The target was a DUF5329 domain-containing protein: MTLKTCMACAITGLSFVTTAVLAQSAPSQAQGAFAKEAYEIARNMNGLADYCQRKGYIQPGSVEDARKLLPMVESMSPDKSGGDAAEAYGIKGYVLDGTRPPVQLAESELSESEWCQQAAEGWRHWAAQLAR

The starting binder was a nanobody, numbered sequentially along its chain: QVQLQESGGGLVQAGGSLRLSCTTSGLFFILIRISWFRQAPGEEREFVGAINWLRGRADYADSVKGRFTISRDNAKNTFYLQMNSLKTEDTAVYYCAAASPRGSDTAEDYLYWGQGTQVTVSS

Co-folded model of the target and the binder:
Amino acid sequence: MTLKTCMACAITGLSFVTTAVLAQSAPSQAQGAFAKEAYEIARNMNGLADYCQRKGYIQPGSVEDARKLLPMVESMSPDKSGGDAAEAYGIKGYVLDGTRPPVQLAESELSESEWCQQAAEGWRHWAAQLAR
Amino acid sequence: QVQLQESGGGLVQAGGSLRLSCTTSGLFFILIRISWFRQAPGEEREFVGAINWLRGRADYADSVKGRFTISRDNAKNTFYLQMNSLKTEDTAVYYCAAASPRGSDTAEDYLYWGQGTQVTVSS
């Protein structure tokens, strides 16, 4: 009886399927939503820079720092809707931080002067990194 | 581009403390929600806590409340995770991640991630 078929085909060393899990990048829709929110926040910060300067809390150079940051975020978001409203909120001293409704600086944990000065430090730091 | 880099991991005895740093570069001012996640071997990423840089207020997972504190230094583009009263179950790779203000406690809301830093808590 010669039915000793090729049953000795041992399957070896196959358990390491490096699954393509790492092939999936974040969805473009999620990146688009993030970019649009970042754009609205950058517009809000430009309005807040104007608010802070008008109140006398920061120097004109700090406003320019905030303005230097906008083009970078602006290029990331093809959808510019909501930008004018976000900036208008900032001009009135409202922070778009994800809360609803937007929060006035006067209601923040810091005084308006302290908030404006800390924000200006951040804008200066980021603007300096763009220049490198 | 936006980059996040964790540092400060290491080996520490149970009951000890460790401070992690997350240094950002690029678009720091658009990174308005920074979260810490951790992942132990064979487990899914677990939310640890988050902070919104505009307000500085932090939220924490129940498992770390009272032991971990998140803070920031805007001038250094850096966020910190202060870990106190460490337990062996805190052993994990710790990641910082960034999302918009509408980001939640789920990893899927986060588009930018650091490479992670190992924390090992020995008994």

All structures and outcomes here were predicted by computer, and none was measured in an experiment.

## Candidate 1: G56R

The binder's Gly56, in CDR2, had no steady contact with the target. With arginine there, the design ranked about the same, so the starting sequence remained the baseline. Arg56 reached target Leu110 and hydrogen-bonded to Gln118, but the pose shifted and binder Phe29 left target Leu69 and Val73. The gains and losses may have canceled.

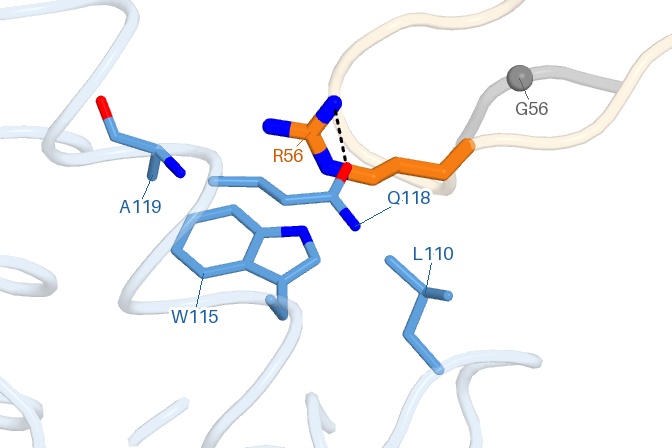
G56R near target Leu110 and Gln118, with the old residue in gray, the new one in orange and target residues in blue. Here and below, any dashes link polar atoms that lie close in one sampled model; only those that persist from model to model count as bonds in the text.

## Candidate 2: I32V

This mutation shortened Ile32 in CDR1, which rested against target Ile41. Predicted affinity was essentially unchanged, and the baseline stayed. Valine only grazed Ile41, and binder Pro101 lost target Asp97, suggesting that neither contact contributed much here.

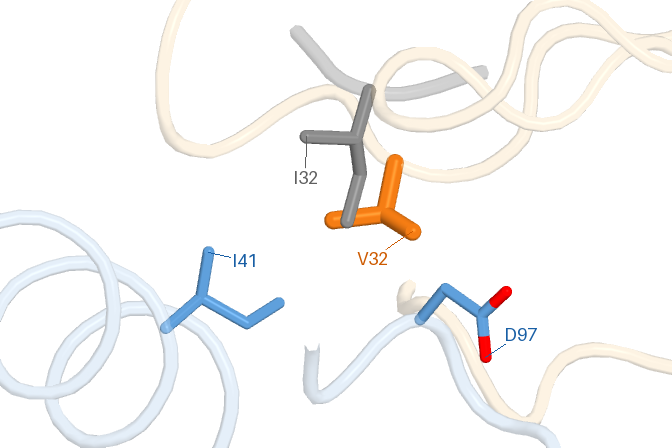
I32V beside target Ile41 and Asp97.

## Candidate 3: G26R

Arginine replaced Gly26, a CDR1 residue with no lasting target contact. The candidate ranked worse and was dropped. No reliable pose emerged to explain why, though the loop may need glycine's backbone flexibility.

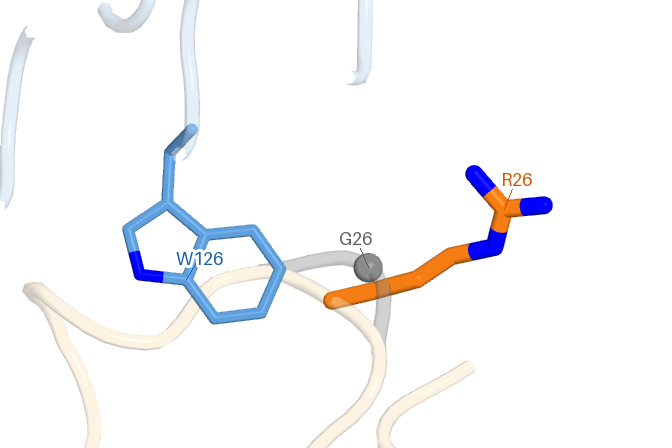
G26R with target Trp126.

## Candidate 4: I32R, L54D and L111D

Three hydrophobic binder residues became charged. Ile32 had touched target Ile41, Leu54 in CDR2 had touched Met45 and Val95, and Leu111 in CDR3 had touched Ala30, Gln31 and Phe34. The combination was computed to be unfavorable and was discarded. The complex could not be modelled with confidence. Placing charges against largely nonpolar surfaces was plausibly costly, but no single mutation could be blamed.

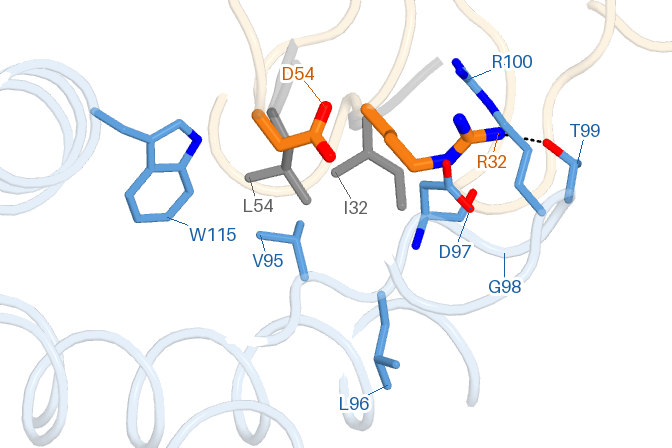
L54D and I32R near the target loop from Val95 to Arg100.

## Candidate 5: L54E

Here Leu54 alone, the binder's contact with target Met45 and Val95, became glutamate. Predicted affinity decreased, so leucine stayed. The pose was again uncertain, but an acidic side chain may be poorly suited to a spot between nonpolar residues and the target's negatively charged Asp97.

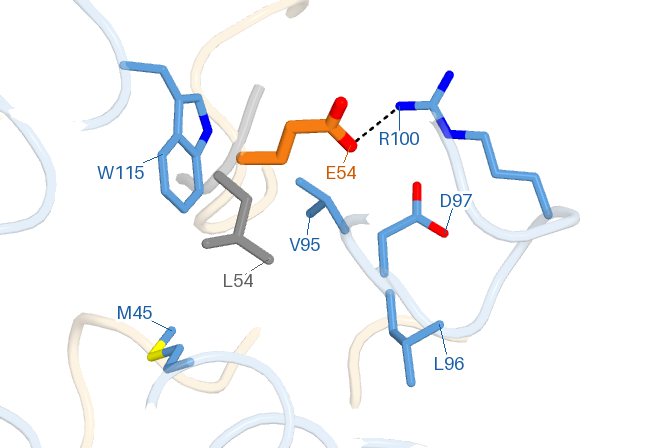
L54E with target Met45, Val95 and Asp97.

## Candidate 6: F29Y

Phe29 in CDR1, which lay against target Leu69, Val73 and Trp126, gained a hydroxyl group. The candidate ranked level with the baseline and was not adopted. Tyrosine kept Leu69 and Trp126 while exchanging Val73 for Met45, apparently an even trade.

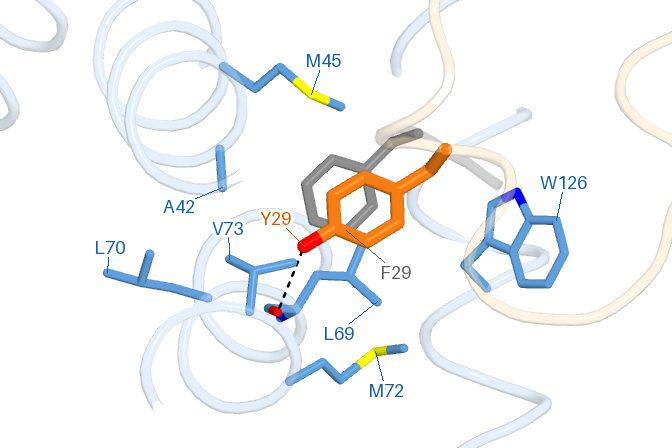
F29Y among target Met45, Leu69, Val73 and Trp126.

## Candidate 7: L27I, I30L and I32V

These were conservative swaps in CDR1. Leu27 had contacted target Met76; Ile30 had contacted Phe34, Ala38, Val73 and Met76; and Ile32 had contacted Ile41. The set was computed to be neutral, leaving the baseline in place. Ile27 held Met76, Leu30 kept only Ala38, and Val32 just brushed Ile41. The contacts did not explain why thinner packing cost so little.

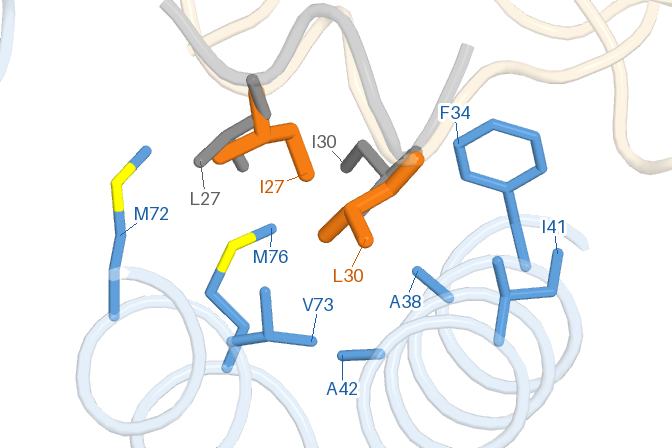
I30L and L27I near target Phe34, Ala38 and Met76.

## Candidate 8: F28P, G56R and S100A

Phe28 in CDR1 had leaned on target Trp126, while Gly56 had no stable partner. Ser100 in CDR3 had touched target Phe34 and hydrogen-bonded to Glu37. This candidate was superior by the score and became the baseline.

In a shifted pose, Pro28 met target Met72 and Trp126, Arg56 again engaged Leu110 and Gln118, and Ala100 kept serine's neighbors without the hydrogen bond. Binder Leu31 gained target Ala42, while Phe29 lost Leu69 and Val73, and Ile32 lost Ile41. Proline may have reshaped CDR1 helpfully, but its effect was not isolated, and G56R alone had been neutral.

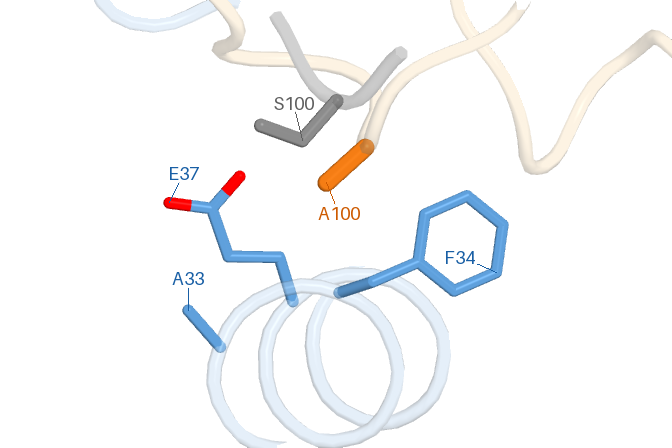
S100A beside target Ala33, Phe34 and Glu37.

## Candidate 9: I30M

In the new pose, binder Ile30 sat against target Met45. Changing it to methionine increased predicted affinity, and the mutation was carried forward. Met30 retained Met45 and also reached target Gly122 and Trp123. Its longer, unbranched side chain probably fitted farther between the helices.

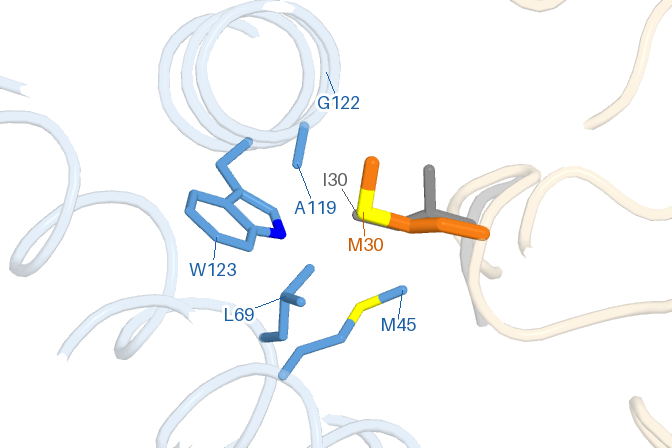
I30M among target Met45, Gly122 and Trp123.

## Candidate 10: R57Y

Tyrosine replaced Arg57 in CDR2, which formed a salt bridge with target Glu109. The result was inferior by the score, so arginine stayed. Tyr57 made only glancing contact with target Asp97. Losing the charge pair probably outweighed the packing gained elsewhere.

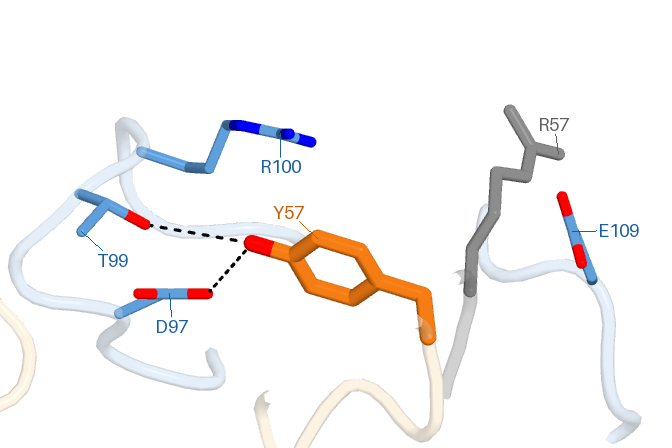
R57Y near target Asp97 and Glu109.

## Candidate 11: P101N, R102M and L111H

In CDR3, Pro101 had touched target Glu37 and Ile41. Arg102 had touched Glu37 and Gly98 and formed a salt bridge with Glu40, while Leu111 had covered Ala30, Gln31 and Phe34. The candidate ranked worse and was set aside.

Asn101 kept only Ile41, Met102 scarcely reached the target, and His111 lost Gln31. The missing salt bridge and reduced packing could both have contributed.

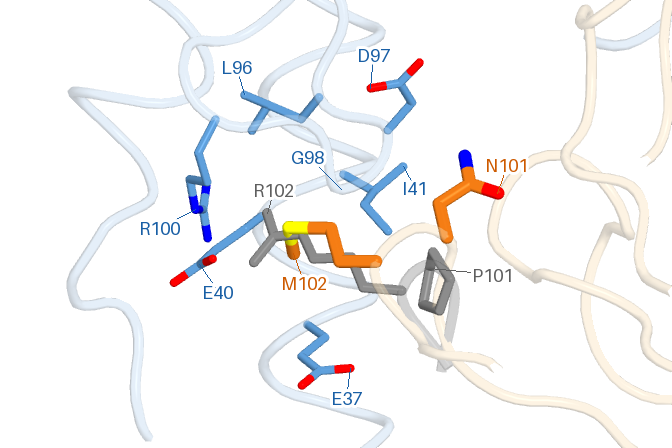
R102M and P101N near target Glu37, Glu40 and Ile41.

## Candidate 12: P28F, L31Y and Y112H

In CDR1, Pro28 had rested on target Trp126, and Leu31 on Ile41 and Ala42. Tyr112 in CDR3 had contacted target Phe34. Predicted affinity decreased sharply, and the baseline was retained.

Phe28 moved to target Leu69, Met72 and Val73, and His112 stayed on Phe34. Tyr31 added target Met45, which binder Met30 lost. The larger rings may have crowded CDR1 out of its earlier fit, despite making new contacts.

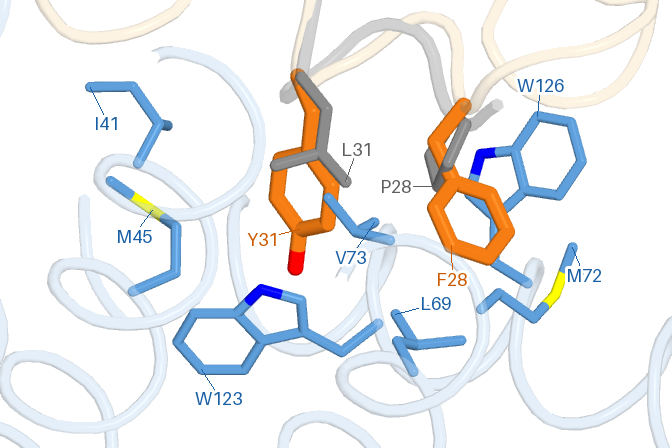
L31Y and P28F among target Ile41, Met45, Leu69 and Trp126.

## Candidate 13: P28Y, L54F and R56G

Binder Pro28 had contacted target Trp126, and Leu54 had contacted Ile41, Val95 and Asp97. Arg56 had touched target Leu110 and hydrogen-bonded to Gln118. The combination was computed to be strongly unfavorable and was rejected.

The pose shifted, leaving Tyr28 and Gly56 without steady partners. Phe54 touched target Val95 and Trp115, with a backbone hydrogen bond to the latter, but this apparently could not offset the losses.

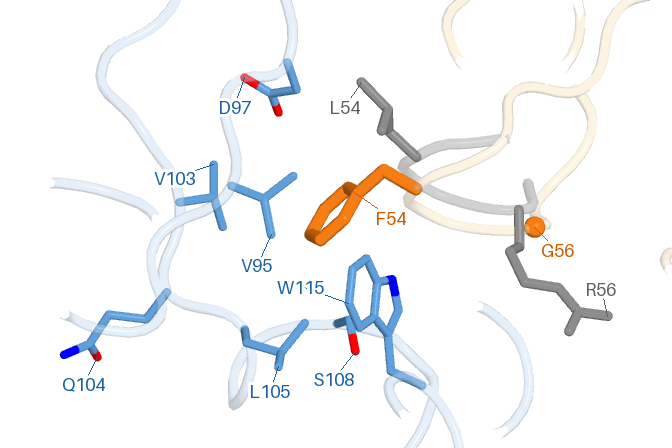
L54F and R56G with target Val95, Asp97 and Trp115.

## Candidate 14: N52R

Asn52 in CDR2 only skimmed target Asp97. With arginine in its place, the design ranked better and became the baseline. Arg52 lay against target Asp97 and Thr99 and hydrogen-bonded to the Asp97 backbone. Binder Leu54 also moved from target Ile41 and Val95 to Trp115, Gln118 and Ala119, while Met30 lost Met45. Arginine's reach and positive charge likely suited this part of the target loop.

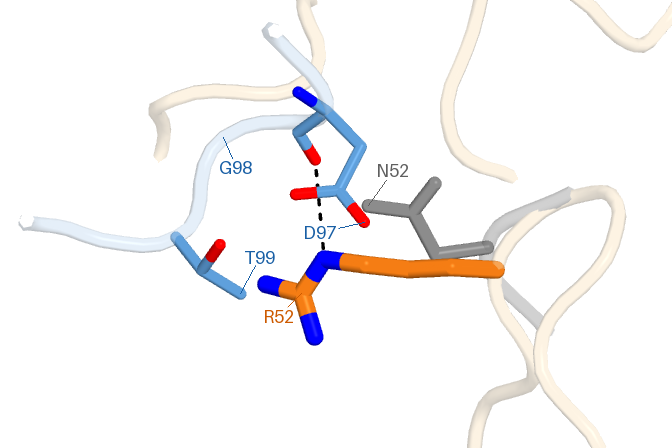
N52R beside target Asp97, Gly98 and Thr99.

## Candidate 15: L31F, I32V and G103S

Binder Leu31 had touched target Ile41 and Ala42, Ile32 now sat on Phe34, and Gly103 in CDR3 had no consistent contact. The ranking hardly moved, and the mutations were not kept. Phe31 added target Phe34, Ala38 and Val73, Val32 held Phe34, and Ser103 remained unengaged. Binder Met30 lost target Gly122, perhaps offsetting the extra packing.

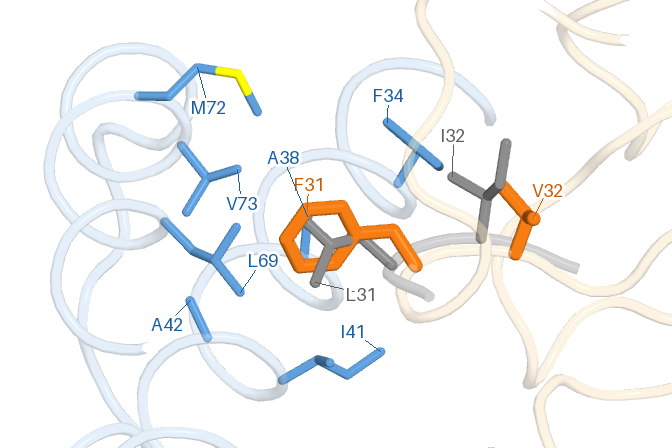
L31F and I32V among target Phe34, Ala38, Ile41 and Val73.

## Candidate 16: L54G, P101L and R102S

Binder Leu54 had contacted target Trp115, Gln118 and Ala119, and Pro101 had contacted Glu37, Ile41 and Asp97. Arg102 had formed salt bridges with target Glu37 and Glu40 but sat near the target's positively charged Arg100. The set was computed to be favorable and was kept.

Gly54 made almost no contact, while binder Trp53 gained target Trp115 and Met30 regained Met45. Leu101 lay across target Ile41, Asp97 and Gly98, and Ser102 hydrogen-bonded to Glu37 through both backbone and side chain. More room for Trp53 and less charge repulsion were plausible reasons, though the effects could not be separated.

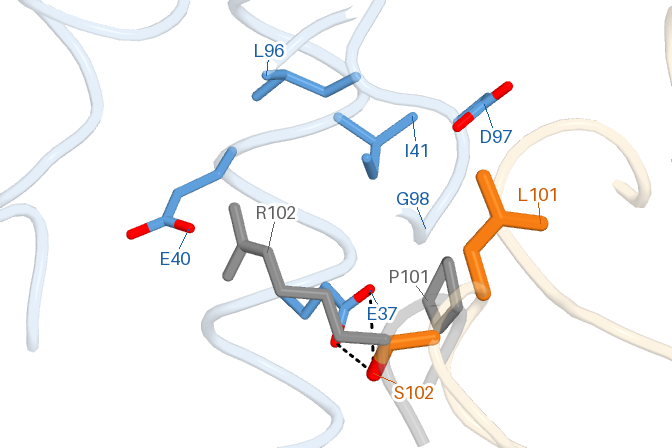
P101L and R102S near target Glu37, Ile41, Asp97 and Gly98.

## The final design

Candidate 16 was the best overall and ranked far better than the start, with a confidently predicted interface. It carried F28P, I30M, N52R, L54G, G56R, S100A, P101L and R102S.

Its sequence was: QVQLQESGGGLVQAGGSLRLSCTTSGLPFMLIRISWFRQAPGEEREFVGAIRWGRRRADYADSVKGRFTISRDNAKNTFYLQMNSLKTEDTAVYYCAAAALSGSDTAEDYLYWGQGTQVTVSS

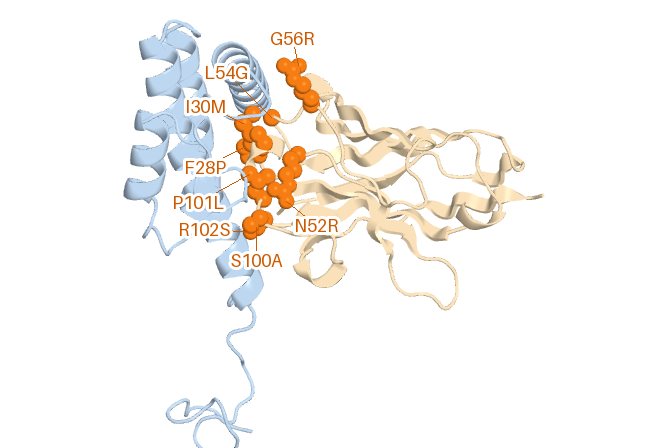
The final complex, with the target in pale blue, the binder in pale orange and side chains that differ from the start as orange spheres.

The predictions favored a hydrophobic CDR1 against the target's helices: Leu27 on Phe34 and Met76, a compact Pro28 on Leu69 and Trp126, a flexible Met30 reaching Met45 and Trp123, and Leu31 on Ile41 and Ala42. Binder Ile32, Leu111 and Tyr112 added nonpolar cover for target Phe34.

In CDR2, they favored aromatic Trp53 against target Met45 and Trp115, with arginines facing acidic residues. Binder Arg55 paired with target Asp97, and Arg56 with Glu114. Arginine also outranked asparagine at 52 and tyrosine at 57, although neither position was among the final steady contacts. In CDR3, the best design placed small residues at 100 and 102 beside target Glu37, and a nonpolar Leu101 on Ile41.

The predictions argued against an acid at binder position 54 and arginine at 26. Aromatic rings at 28 appeared in both candidates that ranked far worse, though always alongside other mutations. Extra bulk in CDR1 was no guarantee of a better ranking, even when it touched more of the target.